# Reading a minibinder interface: spore-associated protein A

Our target is spore-associated protein A, from Streptosporangiaceae.

Target sequence: MKLSNLAMIGTIATATVAGSLITAMPASAASYGGQCGSGYSVVNSAPVGSSATMFLTYNNGYNCVVVIRNSKGSAQPMGAYLKKSSSESWTKKDTGNYTHYAGPIYLLAIDTCVDWAGKVGTAYNAEYRTNCG

Starting minibinder: DNLKEFGKILVRWSKEFKGKKEFSDVLDEFFPLTDYMIKNEGKGLDKKKLNELLEKVMSSSKMRKLKRKFGKKARNFEKELRSLFREIRKQ

A model of the two together, with the target as the first chain:
């Protein structure tokens, strides 16, 4: 019983490992795709749940946020949010039902920190007091 | 690139004002102007609207406060921006 089950490990492990690795591998985490336009460079990134990445980019005083799903899919609620850290409310946002990304959204913020956030479905992440100058 | 040059000037002047709140408050007044320029990058800019948006900043209470506190430095900032936007209008 126990030893015969171990003799089948090669067959079960091969099928299970091959199938699990092939079928269970998620899409790679999103890379920044240039949605903010020319001159913007990524200065921060962070996950939004397991299925998306949020990017903070910067260009000579202009901050830009995009939230990008690892894979394009059915439309679902998504949001991108950006503000100066000193603001009590999200002054820049883009929310809607999207298939791939939310944003770009832009904020002129020089020598001050920004807060930025992303939402995909029920997943949410926020970064505070970043890119302070 | 007009947006890039505008941003460089604002970064330099932020250093000149040592990041003081009065200058940061004036930067907030630029949001309508910068939003317009970003939204219309590569599509041409309405020269009259561009000037109207700049004048709203330059006539704002925040700009008046900056001039009251920093005098000639604030007037030099205004002069440089007006010069930049005159050059943009020539394009």
């Amino acid at each position: 019983m126990k030893l015969s089950n171990l003799a089948m490990i090669g067959t079960i492990a091969t099928a299970t490992v091959a199938g699990s690795l092939i079928t269970a591998m998620p899409a790679s985490a999103a890379s920044y795709g240039g949605q903010c336009g020319s001159g913007y460079s990524v200065v921060n990134s962070a996950p939004v749940g397991s299925s998306a990445t949020m990017f903070l980019t910067y260009n000579n005083g202009y901050n830009c946020v995009v939230v990008i799903r690892n894979s394009k899919g059915s439309a679902q609620p998504m949001g991108a949010y950006l503000k100066k850290s000193s603001s009590e409310s999200w002054t820049k946002k883009d929310t809607g039902n999207y298939t791939h990304y939310a944003g770009p959204i832009y904020l002129l913020a020089i020598d001050t920190c920004v807060d930025w956030a992303g939402k995909v479905g029920t997943a949410y992440n926020a970064e505070y007091r970043t890119n302070c100058g | 690139d007009n947006l890039k040059e505008f941003g460089k000037i604002l970064v330099r002047w932020s250093k000149e004002f040592k990041g003081k709140k009065e200058f940061s408050d004036v930067l907030d007044e630029f949001f309508p102007l910068t939003d317009y320029m970003i939204k219309n990058e590569g599509k041409g800019l309405d020269k009259k609207k561009l000037n109207e948006l700049l004048e709203k900043v330059m006539s704002s209470s925040k700009m008046r406060k900056l001039k009251r506190k920093f005098g000639k430095k604030a007037r030099n900032f205004e002069k440089e921006l007006r010069s930049l936007f005159r050059e943009i209008r020539k394009q």

Every structure and outcome I describe is a computed prediction, and none has been measured.

## 1. p.Asp28Thr/p.Asp35Leu

We begin with p.Asp28Thr/p.Asp35Leu: a probable impairment of binding, and a large one. In the starting design, these aspartates on the binder's second helix form salt bridges, Asp28 with target Lys84 and Asp35 with target Lys92. Neither threonine nor leucine carries a charge, so lost attraction is a plausible cause. The mutant cannot be placed reliably on the target, however, which leaves its contacts unknown. The starting design remains the running best.

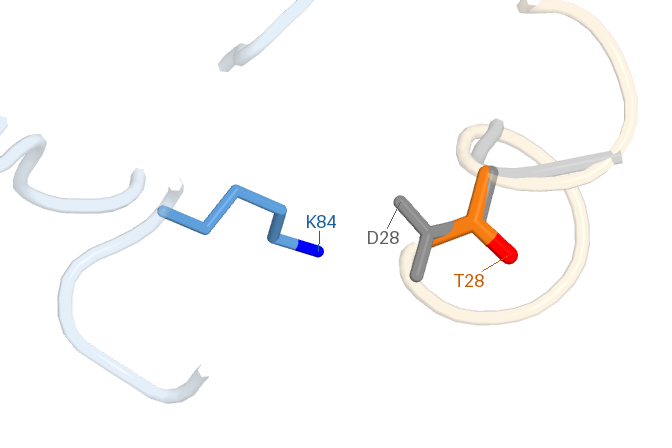
Here p.Asp28Thr is overlaid on the starting pose near target Lys84, with the old side chain gray, the new one orange and the target blue. In every panel, a dashed line is a polar contact in that particular model; the text follows the consensus of the predictions, so the two can differ.

## 2. p.Val11Ile/p.Ile38Gly

Next comes p.Val11Ile/p.Ile38Gly, and the predicted verdict is a severely impaired binder. Val11, on the binder's first helix, rests against target loop residues Asn60 and Ile110, while Ile38, on its second, meets target Tyr62 and Tyr106. We get no trustworthy pose for the mutant. Glycine gives up the side chain that covers those rings and may loosen the helix, though isoleucine's extra bulk at position 11 could also contribute.

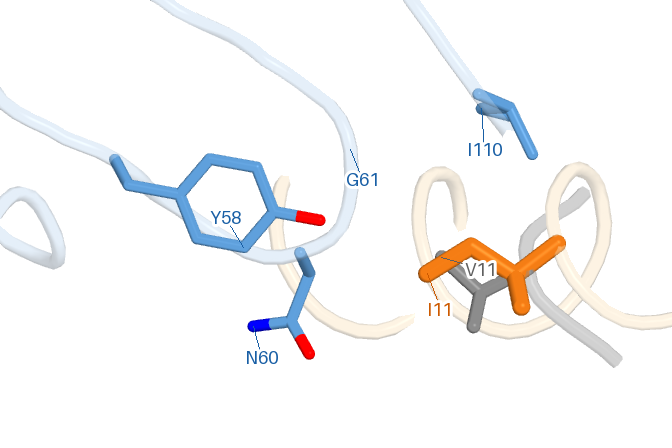
Target Tyr58, Asn60, Gly61 and Ile110 are shown around p.Val11Ile.

## 3. p.Asp28Met/p.Ile38Gln

The bottom line on p.Asp28Met/p.Ile38Gln is much poorer predicted binding. Methionine cannot replace binder Asp28's salt bridge to target Lys84, and glutamine brings a polar amide where binder Ile38 lies against target Tyr62 and Tyr106. The new arrangement is uncertain, and either mismatch could account for the loss.

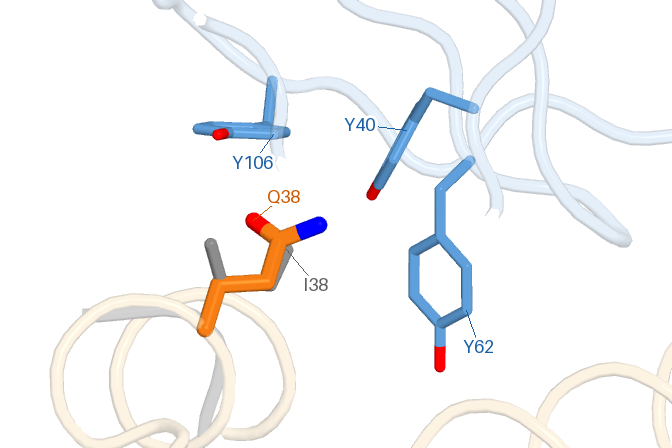
We see p.Ile38Gln superimposed on the starting pose, with target Tyr40, Tyr62 and Tyr106.

## 4. p.Ser24Asp/p.Thr34Ile

When p.Ser24Asp/p.Thr34Ile enters the running best, predicted binding declines sharply. On the binder's second helix, Ser24 hydrogen-bonds to target Lys84 and Thr34 leans on target Tyr62. An acid near a lysine sounds reasonable, as does a hydrophobic group near a ring. The old contacts therefore don't explain this result, and we have no dependable new ones to inspect.

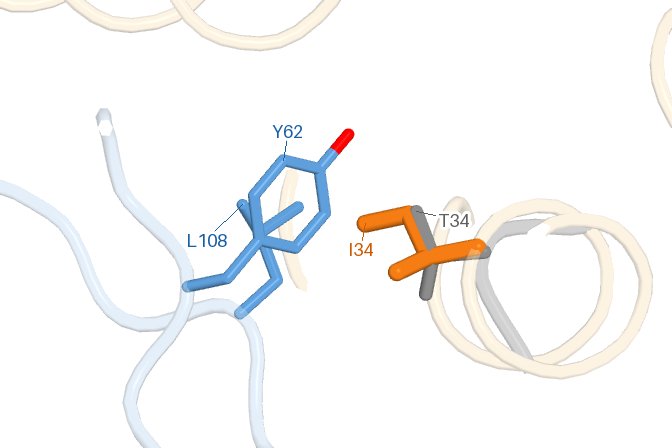
Target Tyr62 and Leu108 accompany p.Thr34Ile, laid over the starting pose.

## 5. p.Phe31Trp/p.Asp35Asn

I'd call p.Phe31Trp/p.Asp35Asn a predicted loser for binding, by a wide margin. Binder Phe31, midway along the second helix, sits against target strand residues Leu107 and Leu108, where tryptophan may be too large. Asparagine keeps roughly the shape of binder Asp35 but lacks the charge that pairs with target Lys92. Both explanations are inferences, since the mutant's position is unresolved.

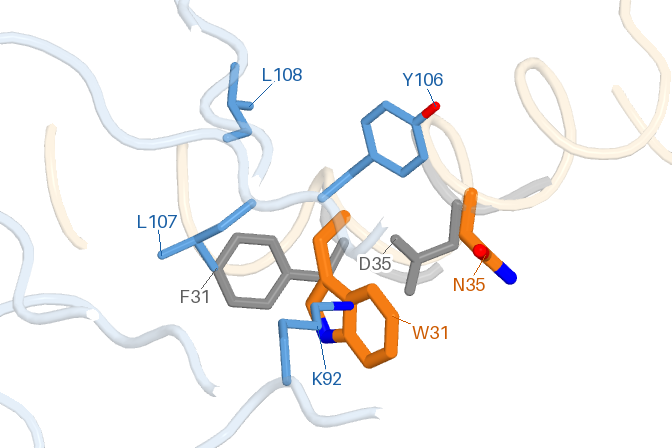
The starting pose carries an overlay of p.Phe31Trp/p.Asp35Asn, beside target Lys92, Tyr106, Leu107 and Leu108.

## 6. p.Val11Lys/p.Ser24Glu

Once p.Val11Lys/p.Ser24Glu is introduced, the modelled interaction weakens greatly, and no convincing pose emerges. Binder Val11 offers a compact, nonpolar surface to target Asn60 and Ile110, and a long, charged lysine may fit there badly. Glutamate could in principle attract target Lys84, but it reaches much farther than binder Ser24 and might not preserve that hydrogen bond.

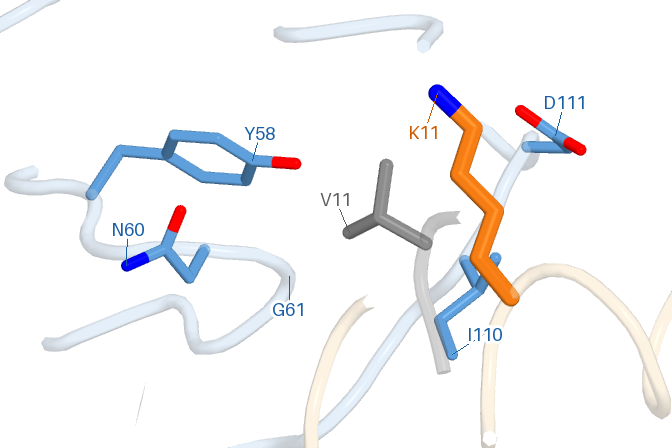
This view shows p.Val11Lys with target Tyr58, Asn60, Ile110 and Asp111.

## 7. p.Asp28Glu/p.Asp35Glu

Now p.Asp28Glu/p.Asp35Glu: probably a major impairment of binding. Notice that the binder keeps both negative charges, and each side chain grows by just one methylene. Even so, the salt bridges to target Lys84 and Lys92 can no longer be located with confidence. I infer that reach and geometry matter alongside charge in at least one of these positions.

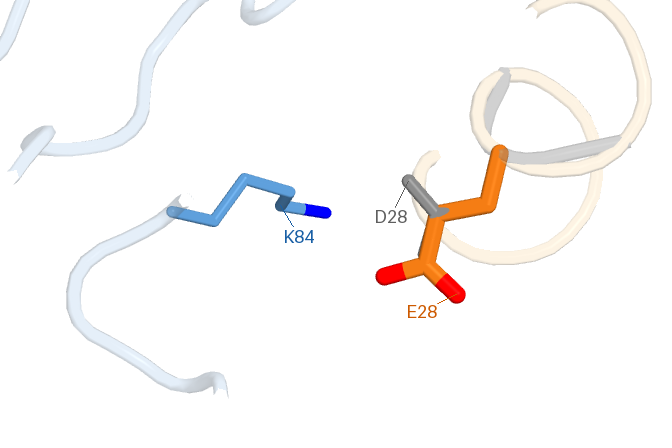
Target Lys84 appears with p.Asp28Glu, superimposed on the starting pose.

## 8. p.Leu3Tyr/p.Ile38Val

For p.Leu3Tyr/p.Ile38Val, the computed verdict is an impaired binder, though less drastically so than the preceding mutants. Leu3, near the start of the binder's first helix, nestles against target Tyr62 and hydrogen-bonds to it through the backbone. Tyrosine may crowd that arrangement, while valine shortens the binder side chain that reaches target Tyr62 and Tyr106. The pose is too doubtful to tell us which matters.

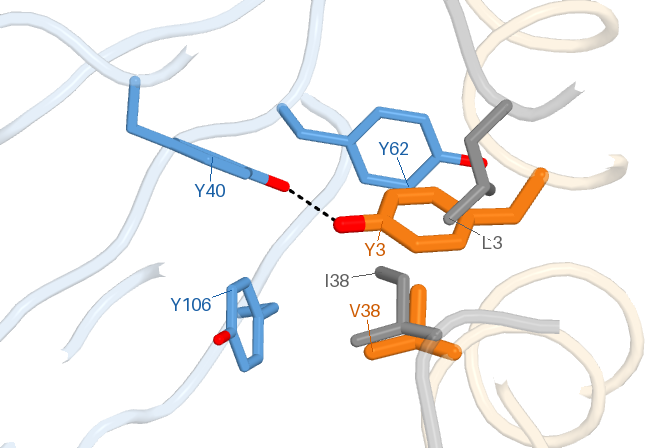
Here p.Leu3Tyr/p.Ile38Val is drawn with target Tyr40, Tyr62 and Tyr106.

## 9. p.Ser14Asn/p.Asp28Gln

The upshot of p.Ser14Asn/p.Asp28Gln is far poorer expected binding. Ser14, on the binder's first helix, touches target Ile110 and hydrogen-bonds to target Asp111, a spot where asparagine would need more room. Glutamine removes the charge that binder Asp28 offers target Lys84. No reliable complex results, and although every substitution of Asp28 so far accompanies a loss, each comes with another change.

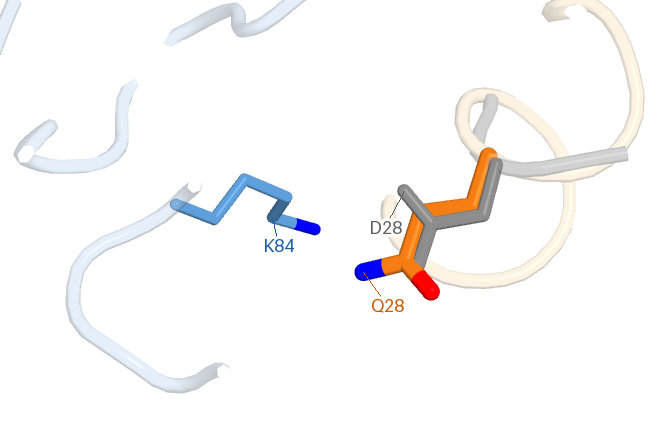
An overlay on the starting pose shows p.Asp28Gln and target Lys84.

## 10. p.Gly7Trp/p.Val11Gln

With p.Gly7Trp/p.Val11Gln added to the running best, computed binding falls steeply. Gly7, on the binder's first helix, only grazes target Asn60 and Tyr62, but light contact need not mean spare room. Tryptophan could hold the helix away from the target, and glutamine makes the binder more polar where Val11 meets target Asn60 and Ile110. There is no secure pose against which to check either idea.

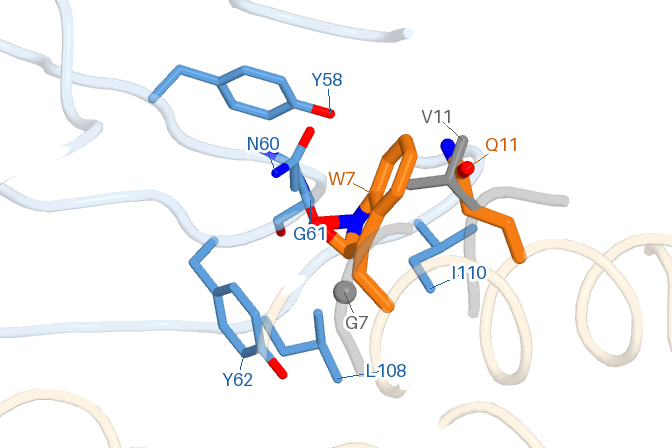
Target Asn60, Gly61, Tyr62, Leu108 and Ile110 frame p.Gly7Trp/p.Val11Gln.

## 11. p.Gly7Lys/p.Ile38Tyr

I'd count p.Gly7Lys/p.Ile38Tyr a heavy loser for predicted binding. Both binder residues grow: lysine adds length and charge beside target Asn60 and Tyr62, and tyrosine puts a rigid ring where isoleucine fits against target Tyr62 and Tyr106. Crowding is a reasonable guess, although where this mutant would sit remains unclear. Our running best is still the starting design.

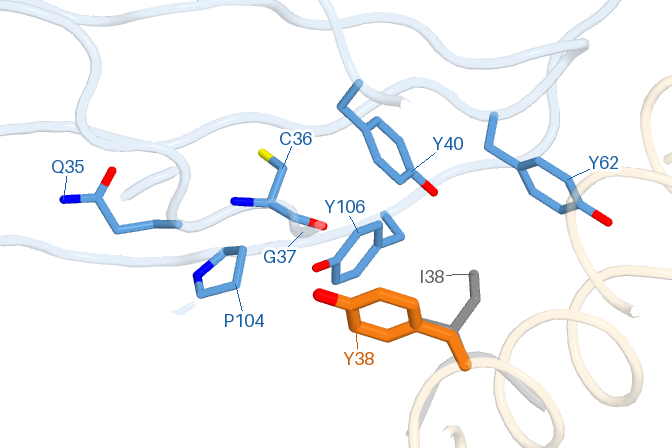
We see p.Ile38Tyr laid over the starting pose, near target Tyr40, Tyr62, Pro104 and Tyr106.

## 12. p.Leu3Phe/p.Lys8His

After p.Leu3Phe/p.Lys8His goes in, the predicted interaction becomes much weaker, with no well-defined placement. Again a ring replaces binder Leu3, which suggests that leucine's shape may better suit the packing and backbone hydrogen bond at target Tyr62. Binder Lys8, also on the first helix, merely brushes target Asn60, but we cannot rule out a cost from histidine.

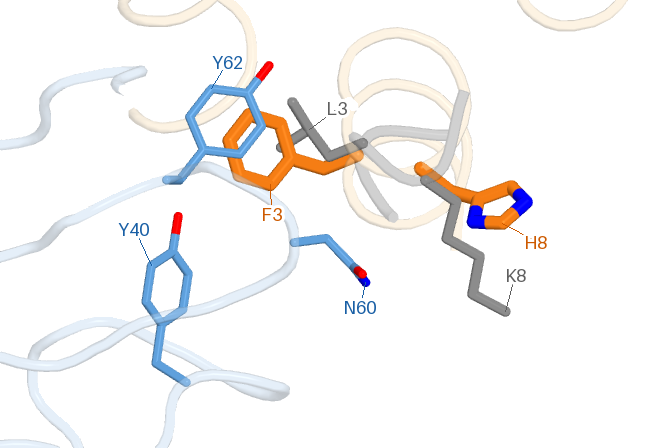
This close-up places p.Leu3Phe/p.Lys8His beside target Tyr40, Asn60 and Tyr62.

## 13. p.Lys4Asp/p.Ser24Asp

Now p.Lys4Asp/p.Ser24Asp: a probable improvement in binding, and a large one. On the binder's first helix, Lys4 hardly reaches target Asn60, whereas Asp4 hydrogen-bonds to target Asn59. On the second, Asp24 replaces serine's hydrogen bond to target Lys84 with a salt bridge and a backbone hydrogen bond. Elsewhere, binder Lys8 settles against target Asn60, and binder Phe31 against target Lys92.

A short carboxylate is a good partner for either an amide or a lysine, so both substitutions make chemical sense. Yet Asp24 also appears in mutant 4, which fares badly, so it is no guarantee of a gain. We carry both substitutions forward in the new running best.

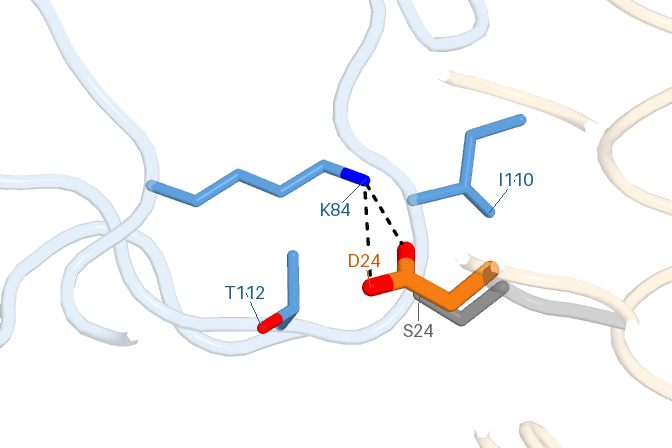
Target Lys84, Ile110 and Thr112 are shown around p.Ser24Asp.

## 14. p.Asp24Ser/p.Phe31Gln

Next comes p.Asp24Ser/p.Phe31Gln, and the predicted verdict is a greatly improved binder. Binder position 24 returns to serine, keeping just a hydrogen bond to target Lys84. At binder position 31, phenylalanine lies against target Lys92, Leu107 and Leu108. Glutamine retains the Leu108 contact and hydrogen-bonds to that residue's backbone. Meanwhile, binder Gly7 gains a backbone hydrogen bond to target Tyr62, and binder Ser14 loses its packing against target Ile110.

My reading is that the amide satisfies a backbone group on the target strand, which a phenyl ring cannot do, although the paired substitutions prevent us from assigning credit. Both are kept, and this mutant becomes the running best.

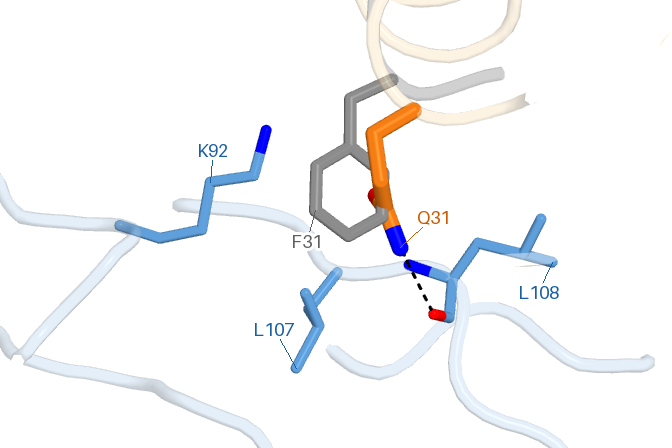
Here p.Phe31Gln is drawn with target Lys92, Leu107 and Leu108.

## 15. p.Leu3Ile/p.Thr34Ser

The bottom line on p.Leu3Ile/p.Thr34Ser is poorer modelled binding. Binder Ile3 still touches target Tyr62, but the backbone hydrogen bonds to that tyrosine from binder positions 3 and 7 disappear. Binder Thr34 contacts target Tyr62 and Leu108 in the running best, while serine, a methyl group smaller, keeps only Leu108.

Binder Ser24 also loses its hydrogen bond to target Lys84, and a contact gained between binder Ile38 and target Tyr62 evidently doesn't compensate. Small changes of shape seem enough to disturb the fit around this tyrosine. We keep neither substitution.

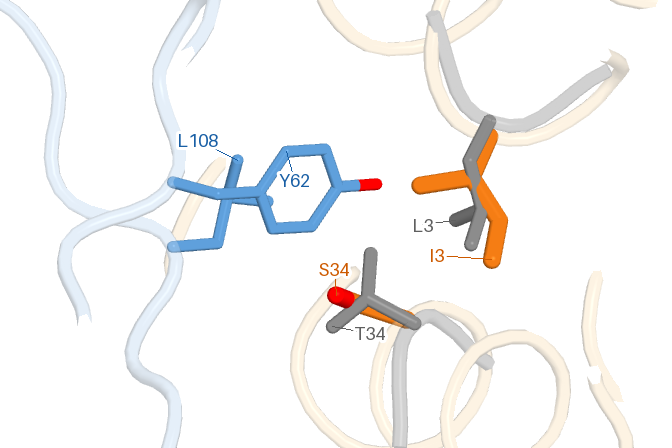
Target Tyr62 and Leu108 appear with p.Leu3Ile/p.Thr34Ser.

## 16. p.Asp4Glu/p.Leu27Met

When we put p.Asp4Glu/p.Leu27Met into the running best, binding is predicted to decline. Binder Glu4 loses aspartate's hydrogen bond to target Asn59 and only skims that residue and its neighbor Asn60. On the binder's second helix, Leu27 rests on target Ile110, whereas methionine makes only glancing contact with target Leu108 and Ile110. Binder Gln31 also stops packing against target Leu108. The longer, more flexible side chains apparently fit less well despite their similar chemistry, so the running best stands.

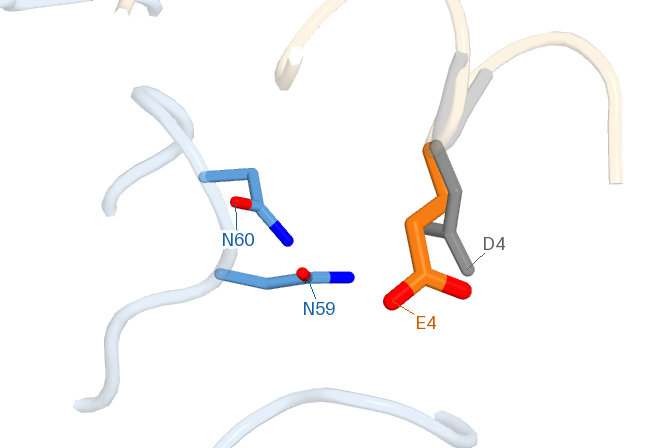
This view shows p.Asp4Glu beside target Asn59 and Asn60.

## 17. p.Val11Glu/p.Asp28Gln

I'd call p.Val11Glu/p.Asp28Gln a loser for computed binding, by a long way. Glutamate puts a charge where binder Val11 meets target Asn60 and Ile110, and partly burying it could be costly. Glutamine again removes the binder's charged partner for target Lys84. The mutant has no credible pose to confirm either explanation, and we leave it behind.

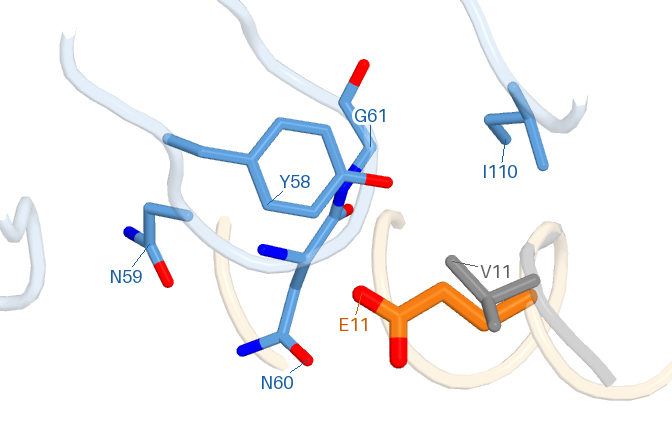
The running best's pose carries an overlay of p.Val11Glu, near target Tyr58, Asn59, Asn60 and Ile110.

## 18. p.Leu10Arg/p.Ser14Gly

Once p.Leu10Arg/p.Ser14Gly is introduced, the interaction is expected to weaken drastically. Leu10, on the binder's first helix, makes a hydrophobic contact with target Leu108, an unpromising setting for arginine. Glycine removes the hydroxyl with which binder Ser14 can bond to target Asp111, and it may destabilize the helix. The resulting contacts are uncertain, and neither substitution is retained.

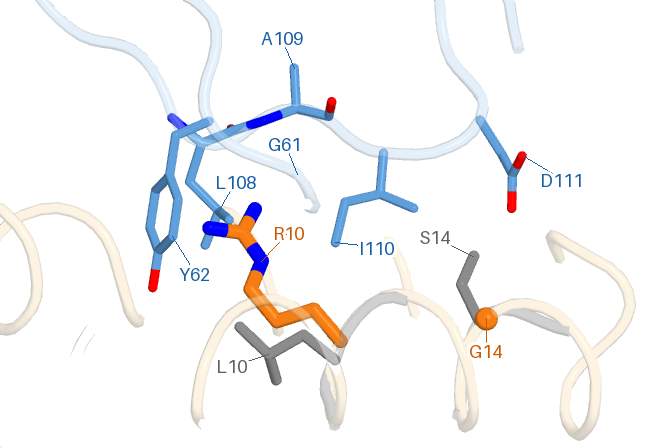
We see p.Leu10Arg/p.Ser14Gly laid over the running best's pose, with target Tyr62, Leu108, Ile110 and Asp111.

## What this target wants from a binder

The best design overall is mutant 14. It differs from the start by p.Lys4Asp/p.Phe31Gln, has a confidently modelled interface and is predicted to bind far better.

Its sequence: DNLDEFGKILVRWSKEFKGKKEFSDVLDEFQPLTDYMIKNEGKGLDKKKLNELLEKVMSSSKMRKLKRKFGKKARNFEKELRSLFREIRKQ

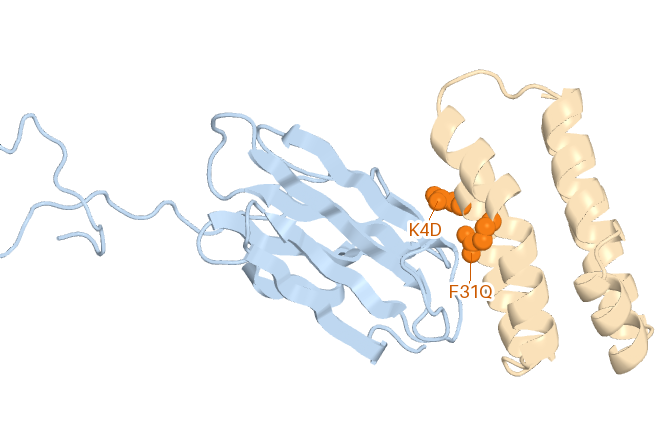
The whole final complex shows the target in pale blue and the binder in pale orange, with orange spheres for the side chains changed by p.Lys4Asp/p.Phe31Gln.

The predictions favor two helices presenting a closely fitted, largely nonpolar surface. Binder Leu3 and Thr34 meet target Tyr62, binder Leu10 and Thr34 meet target Leu108, binder Val11 and Leu27 meet target Ile110, and binder Ile38 meets target Tyr106. Glycine at binder position 7 seems to let the backbone approach target Tyr62, while binder Lys8 lies against target Asn60.

They also favor polar side chains of the appropriate length: aspartate at binder position 4 for target Asn59, together with glutamine at 31 for the backbone of target Leu108. Binder Asp28 and Asp35 pair with target Lys84 and Lys92, respectively. Binder Ser14 serves target Asp111, and binder Ser24 suffices beside target Lys84.

Because every mutant changes two residues, the warnings apply most firmly to the combinations we have seen. Still, the predictions argue against bulky rings at binder positions 3 and 38, large residues at 7, charges at 10 or 11, and neutralizing or lengthening the interface aspartates. Even conservative substitutions can lower predicted binding, so the favored side chain is one that matches this target in reach and shape as well as chemistry.